Mutating an antibody Fv against profilin

The target is profilin from Schizosaccharomyces pombe: MSWQAYVDTSLLGTGKIDRAAIVSRAGDSVWAASAGFNLSPQEIQGLAAGFQDPPSMFGTGIILAGQKYITIRAEGRSIYGKLQKEGIICVATKLCILVSHYPETTLPGEAAKITEALADYLVGVGY

The starting Fv, with its heavy chain (HC) and light chain (LC) each numbered sequentially: VH: EVQLVESGAEVKKPGSSVKVSCKASGYTFTNYGIHWVRQAPGQGLEWMGGIIPILLLRYYAQKFQGRVTITADESTSTAYMELSSLRSEDTAVYYCARADYRRGMAMDVWGQGTTVTVSS VL: QSALTQPASVSGSLGQSVTISCTGTSSDVGDLMHLSWYQQHPGKAPNLMIYETNRQSGVSNRFSGSKSGNTASLTISGLQAEDEADYYCSSLDPNLNTVFGGGTKLTVL

Predicted structure:
């Protein structure tokens, strides 16, 4: 299974997540991304740093694809943000970070459940 | 109580297909995968493939690629395995098992098994 | 034609300990990734006993698992008559397919 297939099938294919990416845990490379979901080197580096100190994300917010999300959860492997009725779900595994954006038509809990399930699967198989 | 209940025994002719059902109860169906494992008489366990419904992932052992179809119906908490172009060597007990994708697909709950006999 | 090799049979006396080995015989399974142990009594479905070195809930602490190099071991101490069964190891290959060992019949004397 390629990294792009996880983005396309397991995240986008659900119909609940409209933009998604998988980046290295170190925040130095993008392994896969949906079309038009352009994460800059500074953005993925900042996200990776947030997982080293999750409480700090409440002060800085989450900046991804040129948008700033208000942090509503930042603990352990999970950092969630909202911008109005849309939101971002970021979940770290051993080797990567999953990034899911959901539109206003998606309940935040649905997006989180899907993204956390993919993280559980990747961790469960060694990533 | 977590349970997987499979459909009843089948007797089939060579060249036909069989579809075995696996109904789950006692847990949230979408929190786990379902694997299919068969065992021919006097033989060991042979993994056939599986499904993780919430992630839309289906995967098959290469030996069965093209002959096996694994599906799930979340509304009834039921998984299905269909094996086509049956041969006498497909005679086996077919198990479904709950696969814990958080623990390397470890199969922590098993169905009772469905005996499929292929004879002319 | 499993890439995980187990002895065909092992025996031990009541109250003693036995060890069942599982060896990865190819580069695909030599790391024993996500190594698990299953017990199967005649006519019944397999039962998960150990994932890696952790016992499944409800499994007696007489069962323990270990792994070193390309070999994993299931050790059963204080053998009881009900331990007589077939035992299978399993692992994931690099394509995340499940591979079972050939199985070991344990006879309690």
């Amino acid at each position: 299974m390629s990294w792009q297939a996880y983005v396309d099938t397991s995240l986008l294919g659900t119909g609940k997540i409209d933009r998604a990416a998988i980046v290295s845990r170190a925040g130095d490379s993008v392994w896969a991304a949906s079309a038009g979901f352009n994460l800059s080197p500074q953005e993925i580096q900042g996200l990776a740093a947030g997982f080293q100190d999750p409480p700090s994300m409440f002060g800085t917010g989450i900046i991804l694809a040129g948008q700033k999300y208000i942090t509503i959860r930042a603990e352990g492997r999970s950092i969630y943000g909202k911008l109005q009725k849309e939101g971002i779900i970021c979940v770290a595994t051993k080797l990567c970070i999953l990034v899911s954006h959901y539109p206003e038509t998606t309940l935040p809990g649905e997006a989180a459940k899907i993204t956390e399930a993919l993280a559980d699967y990747l961790v469960g198989v060694g990533y | 109580e977590v349970q997987l209940v499979e459909s009843g025994a089948e007797v089939k002719k060579p060249g036909s297909s069989v579809k075995v059902s696996c109904k789950a109860s006692g847990y949230t169906f979408t929190n786990y995968g379902i694997h299919w494992v068969r065992q021919a008489p006097g033989q060991g366990l042979e993994w056939m493939g599986g499904i993780i419904p919430i992630l839309l992932l289906r995967y098959y052992a290469q030996k069965f690629q093209g002959r096996v179809t694994i599906t799930a119906d979340e509304s009834t908490s039921t998984a299905y395995m269909e094996l086509s172009s049956l041969r006498s060597e497909d005679t086996a007990v077919y198990y479904c098992a709950r696969a814990d994708y958080r623990r390397g697909m470890a199969m922590d709950v098993w169905g009772q098994g469905t005996t499929v006999t292929v004879s002319s | 034609q499993s890439a995980l090799t187990q002895p065909a049979s092992v025996s031990g006396s009541l109250g003693q300990s036995v060890t069942i080995s599982c060896t990865g015989t190819s580069s695909d399974v030599g790391d024993l990734m996500h190594l698990s142990w299953y017990q199967q009594h005649p006519g019944k479905a397999p039962n998960l006993m150990i994932y890696e070195t952790n016992r499944q809930s409800g499994v007696s602490n007489r069962f323990s698992g270990s792994k070193s190099g390309n070999t994993a071991s299931l050790t059963i101490s204080g053998l009881q008559a009900e331990d007589e069964a077939d035992y299978y190891c399993s692992s994931l290959d690099p394509n995340l397919n499940t591979v079972f060992g050939g199985g070991t019949k344990l006879t309690v004397l």

All structures and binding outcomes here are computed predictions, and none has been measured.

The first candidate carries LC D31->R, which reverses the charge of a CDR-L1 aspartate that has no steady contact with profilin. This binder is predicted to bind about as strongly as the starting design. The arginine finds no lasting partner either. Elsewhere, HC N31 gains a hydrogen bond to target K113, while LC H34 rests against target G124 and bonds to the backbone of target G126. These additions bring no clear benefit, and the charge itself probably sits too far from profilin to matter. The starting design remains the baseline, the best design so far, on which each new mutation is made.

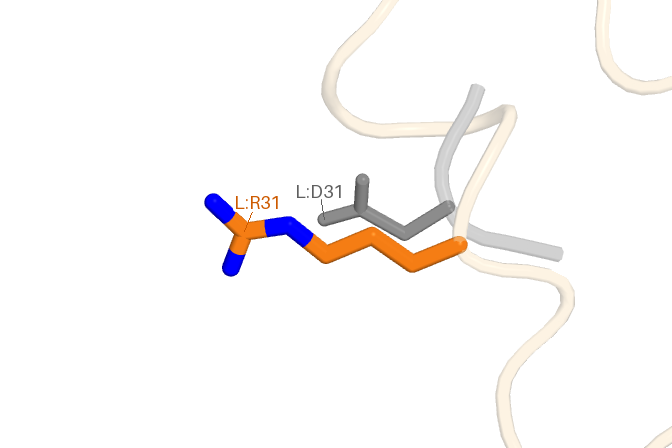
LC D31->R is shown with the old side chain in gray and the new one in orange; target residues are blue in these close-ups, but none is near enough to appear here. Dashes in these pictures mark polar contacts in a single prediction; the description keeps to bonds found in a majority of the models.

HC M105->R replaces a CDR-H3 methionine that lies against target Y121. With this mutation, the binder is predicted to grip profilin worse. The arginine only grazes Y121, and HC R102 loses its salt bridge to target D120, although LC L92 gains contact with target V125. Methionine is flexible and nonpolar, so it probably covers the tyrosine ring better than a charged group that prefers water. The baseline keeps its methionine.

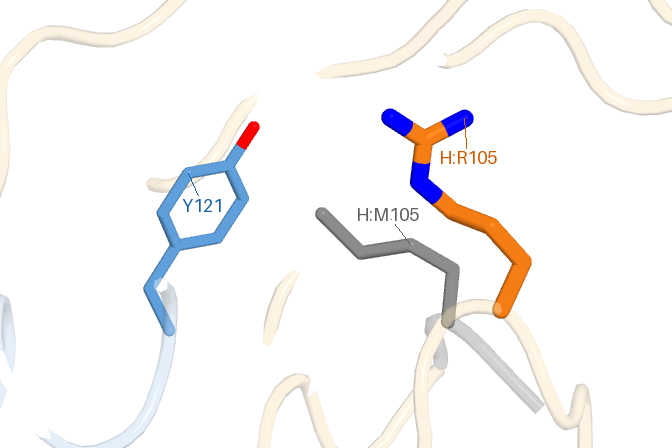
HC M105->R is shown beside target Y121.

HC N31->S shortens a CDR-H1 asparagine that just brushes target K113. The computed outcome for engagement of profilin is an improvement. The serine makes no steady contact with the target, so the contacts do not explain the gain. A smaller polar residue may simply be easier to accommodate at the rim of the interface. HC S31 is carried forward in the new baseline.

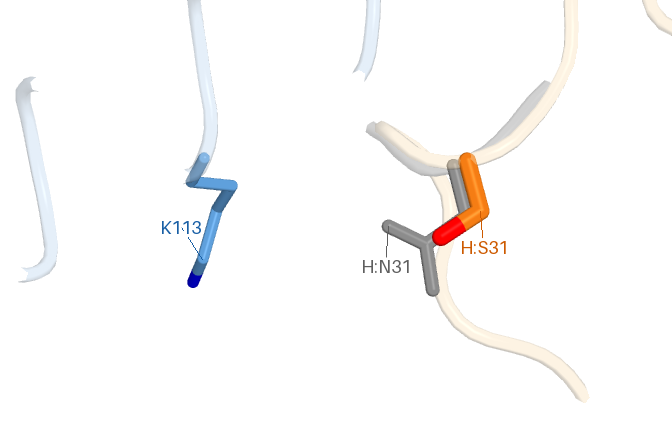
HC N31->S is shown with target K113.

Here LC D31->R is examined again, now alongside HC S31, with the aspartate still making no steady target contact. Predicted binding is essentially unaffected. The arginine again stays clear of profilin. Nearby, LC L92 picks up contact with target V125 as LC H34 loses its packing there, and LC L96 reaches target Y121. Similar results in two backgrounds suggest that this position is indifferent to the sign of its charge. The mutation is not kept.

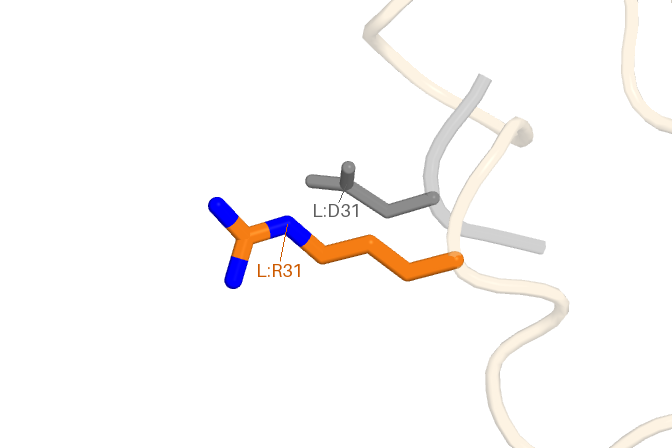
LC D31->R is shown again, with no target residue close enough to draw.

The next candidate, HC R103->K, exchanges one positive residue for another in CDR-H3, where the arginine only skims target G124. This binder is predicted to bind far more weakly than the baseline. The lysine has no steady contact, the neighbouring HC G104 loses its backbone-to-backbone hydrogen bond with target G124, and HC L57 comes away from target Y6. Arginine may help hold the loop in shape through its broad guanidinium group, which lysine cannot mimic. A residue can therefore matter while hardly meeting the target, and HC R103 stays.

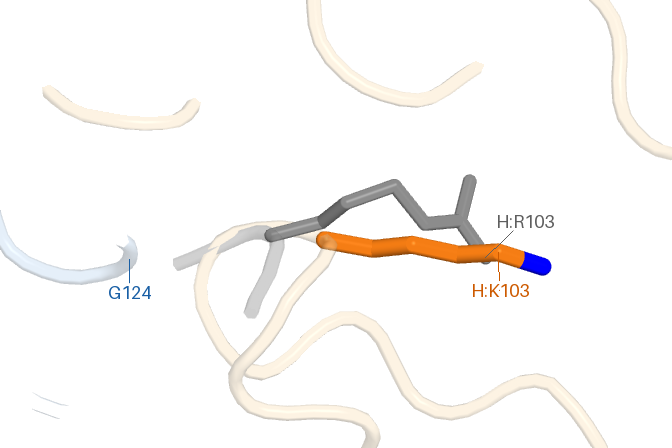
HC R103->K is shown with target G124.

HC R102->S removes a CDR-H3 arginine that lies against target D120 and forms a salt bridge with it. With serine here, the binder is expected to grip profilin worse. The short side chain makes only glancing contact with target D120 and G124. HC T30 gains a hydrogen bond to target K113, while HC L57 loses contact with target Y6. The likely cause of the decline is that serine has neither the reach nor the positive charge to pair with the aspartate. The baseline is unchanged.

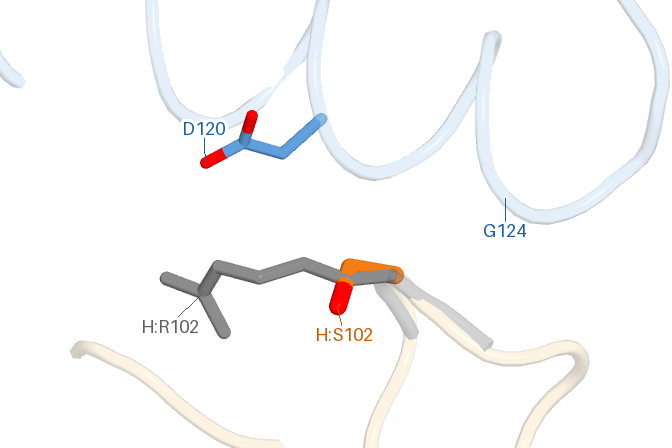
HC R102->S is shown with target D120 and G124.

LC M33->R puts a charge in place of a CDR-L1 methionine that has no lasting contact with profilin. The predicted result is better engagement of the target. The arginine forms no steady contact either, which leaves the gain without a direct explanation. One possibility is that a charged side chain suits this part of the loop better than a nonpolar one. LC R33 joins HC S31 in the baseline.

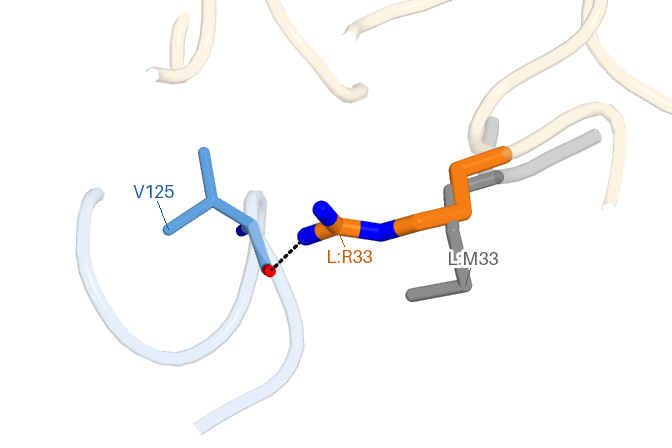
LC M33->R is shown with target V125.

Here HC Y101->W is examined, enlarging a CDR-H3 aromatic residue that rests on target D120 and Y121. Modelled binding is greatly diminished by it. The tryptophan keeps those contacts and adds a hydrogen bond to the backbone of target A117. LC H34 and LC L96 also gain contacts, and HC L56 shifts from target T14 to T9. However, both the HC R102 salt bridge to target D120 and the HC G104 backbone bond to target G124 disappear. The larger ring probably displaces CDR-H3, costing interactions that are worth more than the new ones. The tyrosine is retained.

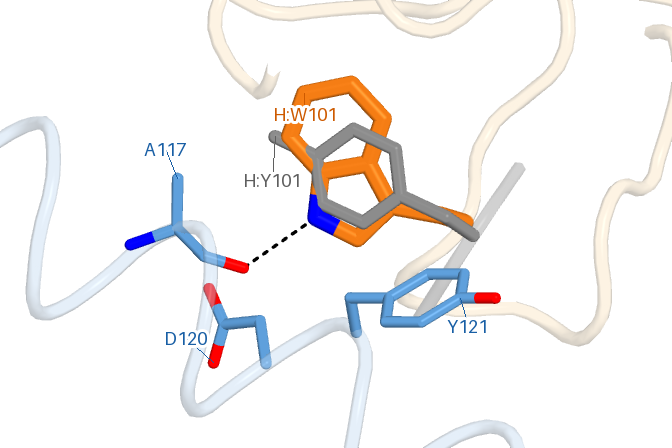
HC Y101->W is shown with target A117, D120 and Y121.

The candidate HC A106->I enlarges a CDR-H3 alanine that makes no steady contact with the target. This binder is predicted to bind more strongly than the baseline. Isoleucine does not settle against profilin either, so the effect appears to be indirect. Its larger nonpolar side chain may fill space within the antibody and steady the loop, though the target contacts cannot confirm this. The baseline now carries HC S31, HC I106 and LC R33.

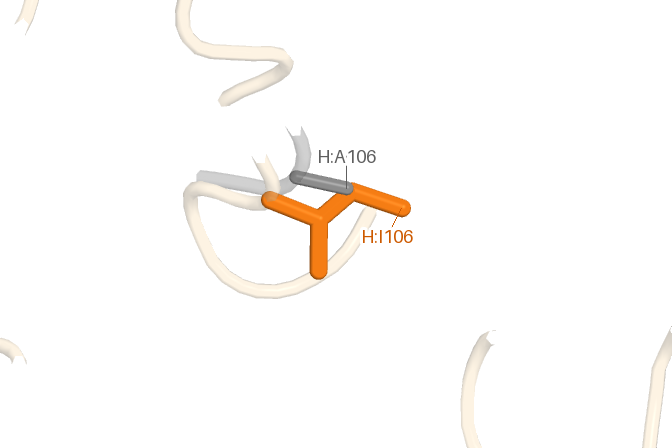
HC A106->I is shown, with no target residue near enough to draw.

HC I106->L changes that same isoleucine, which has no steady target contact, into its isomer. With leucine, the binder is predicted to grip profilin about the same. Leucine also stays off the target, and HC Y59 loses a hydrogen bond to target Y121 at no evident cost. Taken with the alanine result, this suggests that nonpolar bulk matters more here than where the side chain branches. The baseline keeps isoleucine.

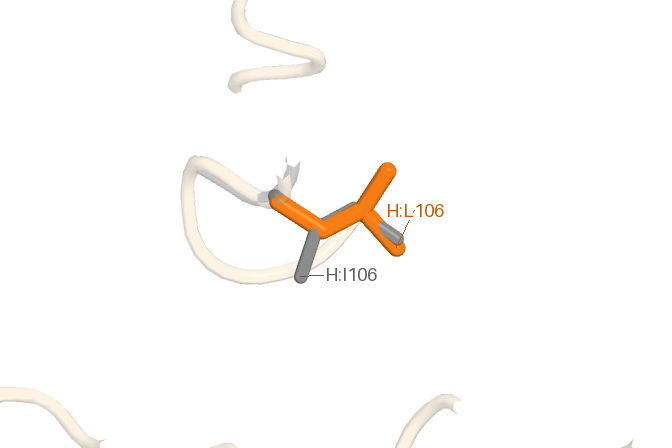
HC I106->L is shown, with no target residue within drawing range.

HC I54->Y introduces an aromatic ring in CDR-H2, where isoleucine sits against target K113 and A117. The computed outcome for engagement is a loss. Tyrosine keeps those partners and also reaches target I114, while HC L56 gains packing with target T9 and HC Y59 with target Y121. In exchange, HC L55 no longer rests on target S10, HC Y101 leaves target D120, and LC H34 loses its hydrogen bond to the backbone of target V125. The ring seems to fit against this helix only by shifting the rest of the binder. Isoleucine stays.

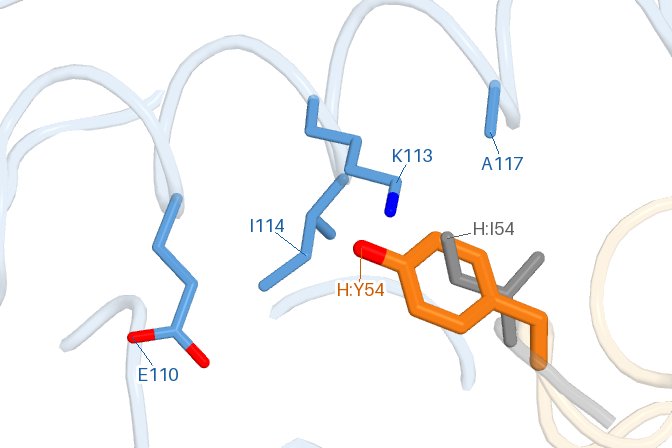
HC I54->Y is shown with target E110, K113, I114 and A117.

Next, HC L57->F is examined at a CDR-H2 leucine nestled among target M1, Y6 and Y121. Predicted binding is sharply diminished. Phenylalanine touches the same residues plus target S10, and HC I54, Y59 and Y101 all gain packing, but LC H34 loses its bond to the backbone of target V125. These changes do not readily account for so large a drop. A rigid, flat ring may fit poorly in a space that suits leucine, even while touching more of it. The mutation is dropped.

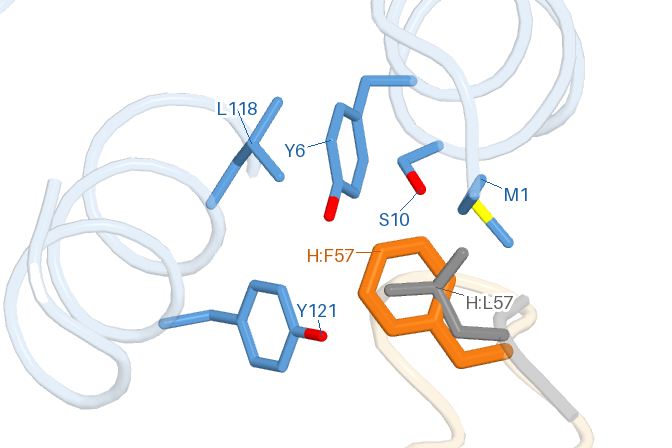
HC L57->F is shown with target M1, Y6, S10, L118 and Y121.

The candidate HC G104->T adds a side chain to the CDR-H3 glycine whose backbone hydrogen-bonds to that of target G124. This binder is expected to bind far more weakly than the baseline. Threonine leans on target Y121, and the backbone bond is gone. HC Y101 and M105 both lose their packing against that tyrosine, and HC Y101 moves from target D120 to A117. New packing by HC I54 and Y59 does not compensate. Glycine allows close approaches and backbone angles that a branched residue resists, so threonine probably reshapes the loop. The baseline keeps glycine.

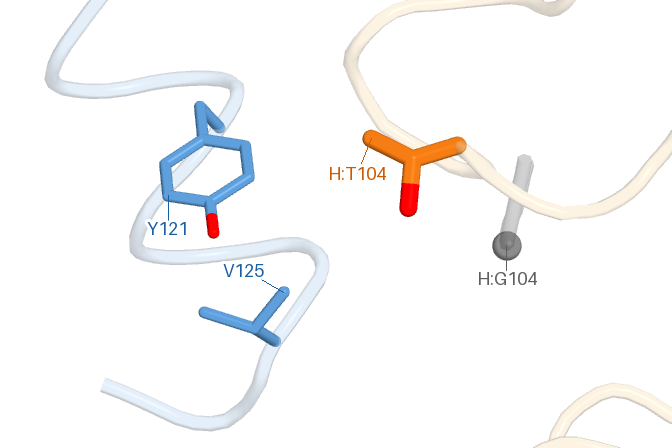
HC G104->T is shown with target Y121 and V125, with the old binder laid onto the new pose.

HC R102->K returns to the arginine that lies against target D120 and pairs with its charge. With lysine, the modelled grip on profilin is about the same. Lysine preserves both the packing and the salt bridge. Set beside the serine result, this suggests that the position needs a long, positive side chain of either kind. The same swap was very costly in the predictions at HC R103, so whether a mutation is conservative depends on its site. Arginine remains in the baseline.

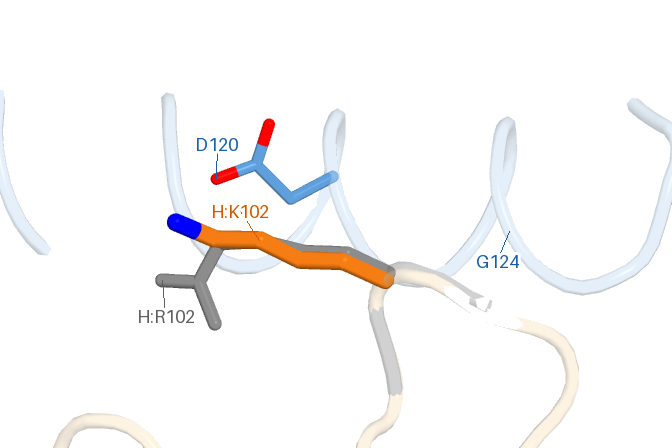
HC R102->K is shown with target D120 and G124.

HC D100->Y replaces a CDR-H3 aspartate that has no steady contact with profilin. The predicted outcome for engagement is a large loss. The tyrosine only grazes target D120. HC M105 comes off target Y121, LC H34 loses its packing and hydrogen bond with target V125, and HC R102 ends up near the like charge of target R77. HC Y59 and Y101 gain some packing, evidently too little to offset this. The aspartate may organise the loop and balance its arginines, a role that a bulky neutral ring could not fill. The mutation is not kept.

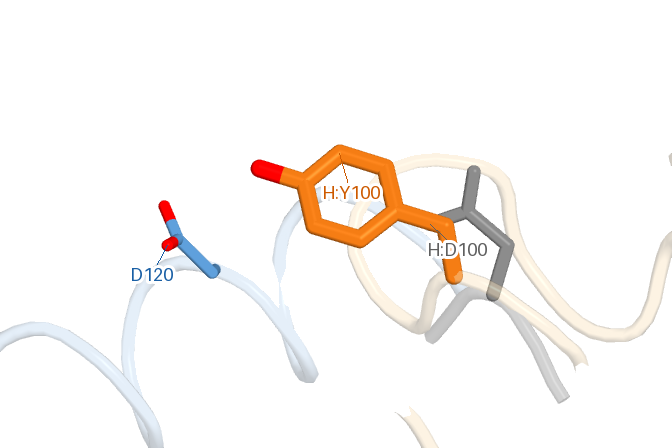
HC D100->Y is shown with target D120.

The best design overall carries HC N31->S/HC A106->I/LC M33->R and is predicted to bind far better than the starting Fv, with a confidently modelled interface. Its sequence is: VH: EVQLVESGAEVKKPGSSVKVSCKASGYTFTSYGIHWVRQAPGQGLEWMGGIIPILLLRYYAQKFQGRVTITADESTSTAYMELSSLRSEDTAVYYCARADYRRGMIMDVWGQGTTVTVSS VL: QSALTQPASVSGSLGQSVTISCTGTSSDVGDLRHLSWYQQHPGKAPNLMIYETNRQSGVSNRFSGSKSGNTASLTISGLQAEDEADYYCSSLDPNLNTVFGGGTKLTVL

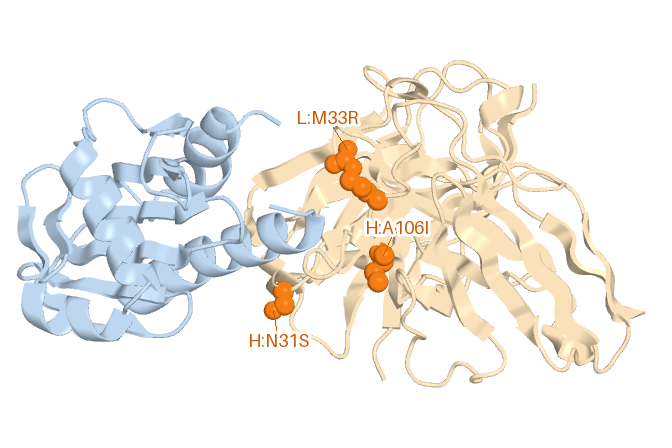
The whole final complex is shown with profilin in pale blue, the binder in pale orange and the side chains that differ from the start as orange spheres.

The predictions favor a binder that surrounds profilin Y121 and the neighbouring helical surface with closely fitting, largely nonpolar side chains. HC I52, L55, L57, Y101 and M105 all meet that tyrosine, and HC Y59 hydrogen-bonds to it. HC I54 covers target K113 and A117, HC L56 covers target G13 and T14, and LC H34, L92 and L96 gather around target V125. Polar contacts complete the site: a long positive residue at HC 102 for target D120, glycine at HC 104 for the backbone bond to target G124, and hydrogen bonds from HC T30 to target K113, the HC L55 backbone to target S10, and LC H34 to the backbone of target V125.

The predictions disfavor extra bulk at HC 54, 57, 101 and 104, arginine in place of HC M105, and loss of the charge at HC 102. They also favor keeping HC D100 and R103, which appear to support CDR-H3. The computed gains all come from residues with no steady target contact: a small serine at HC 31, arginine at LC 33, and a larger aliphatic residue at HC 106. Against this surface, the predictions favor preserving the central fit and refining the positions around it.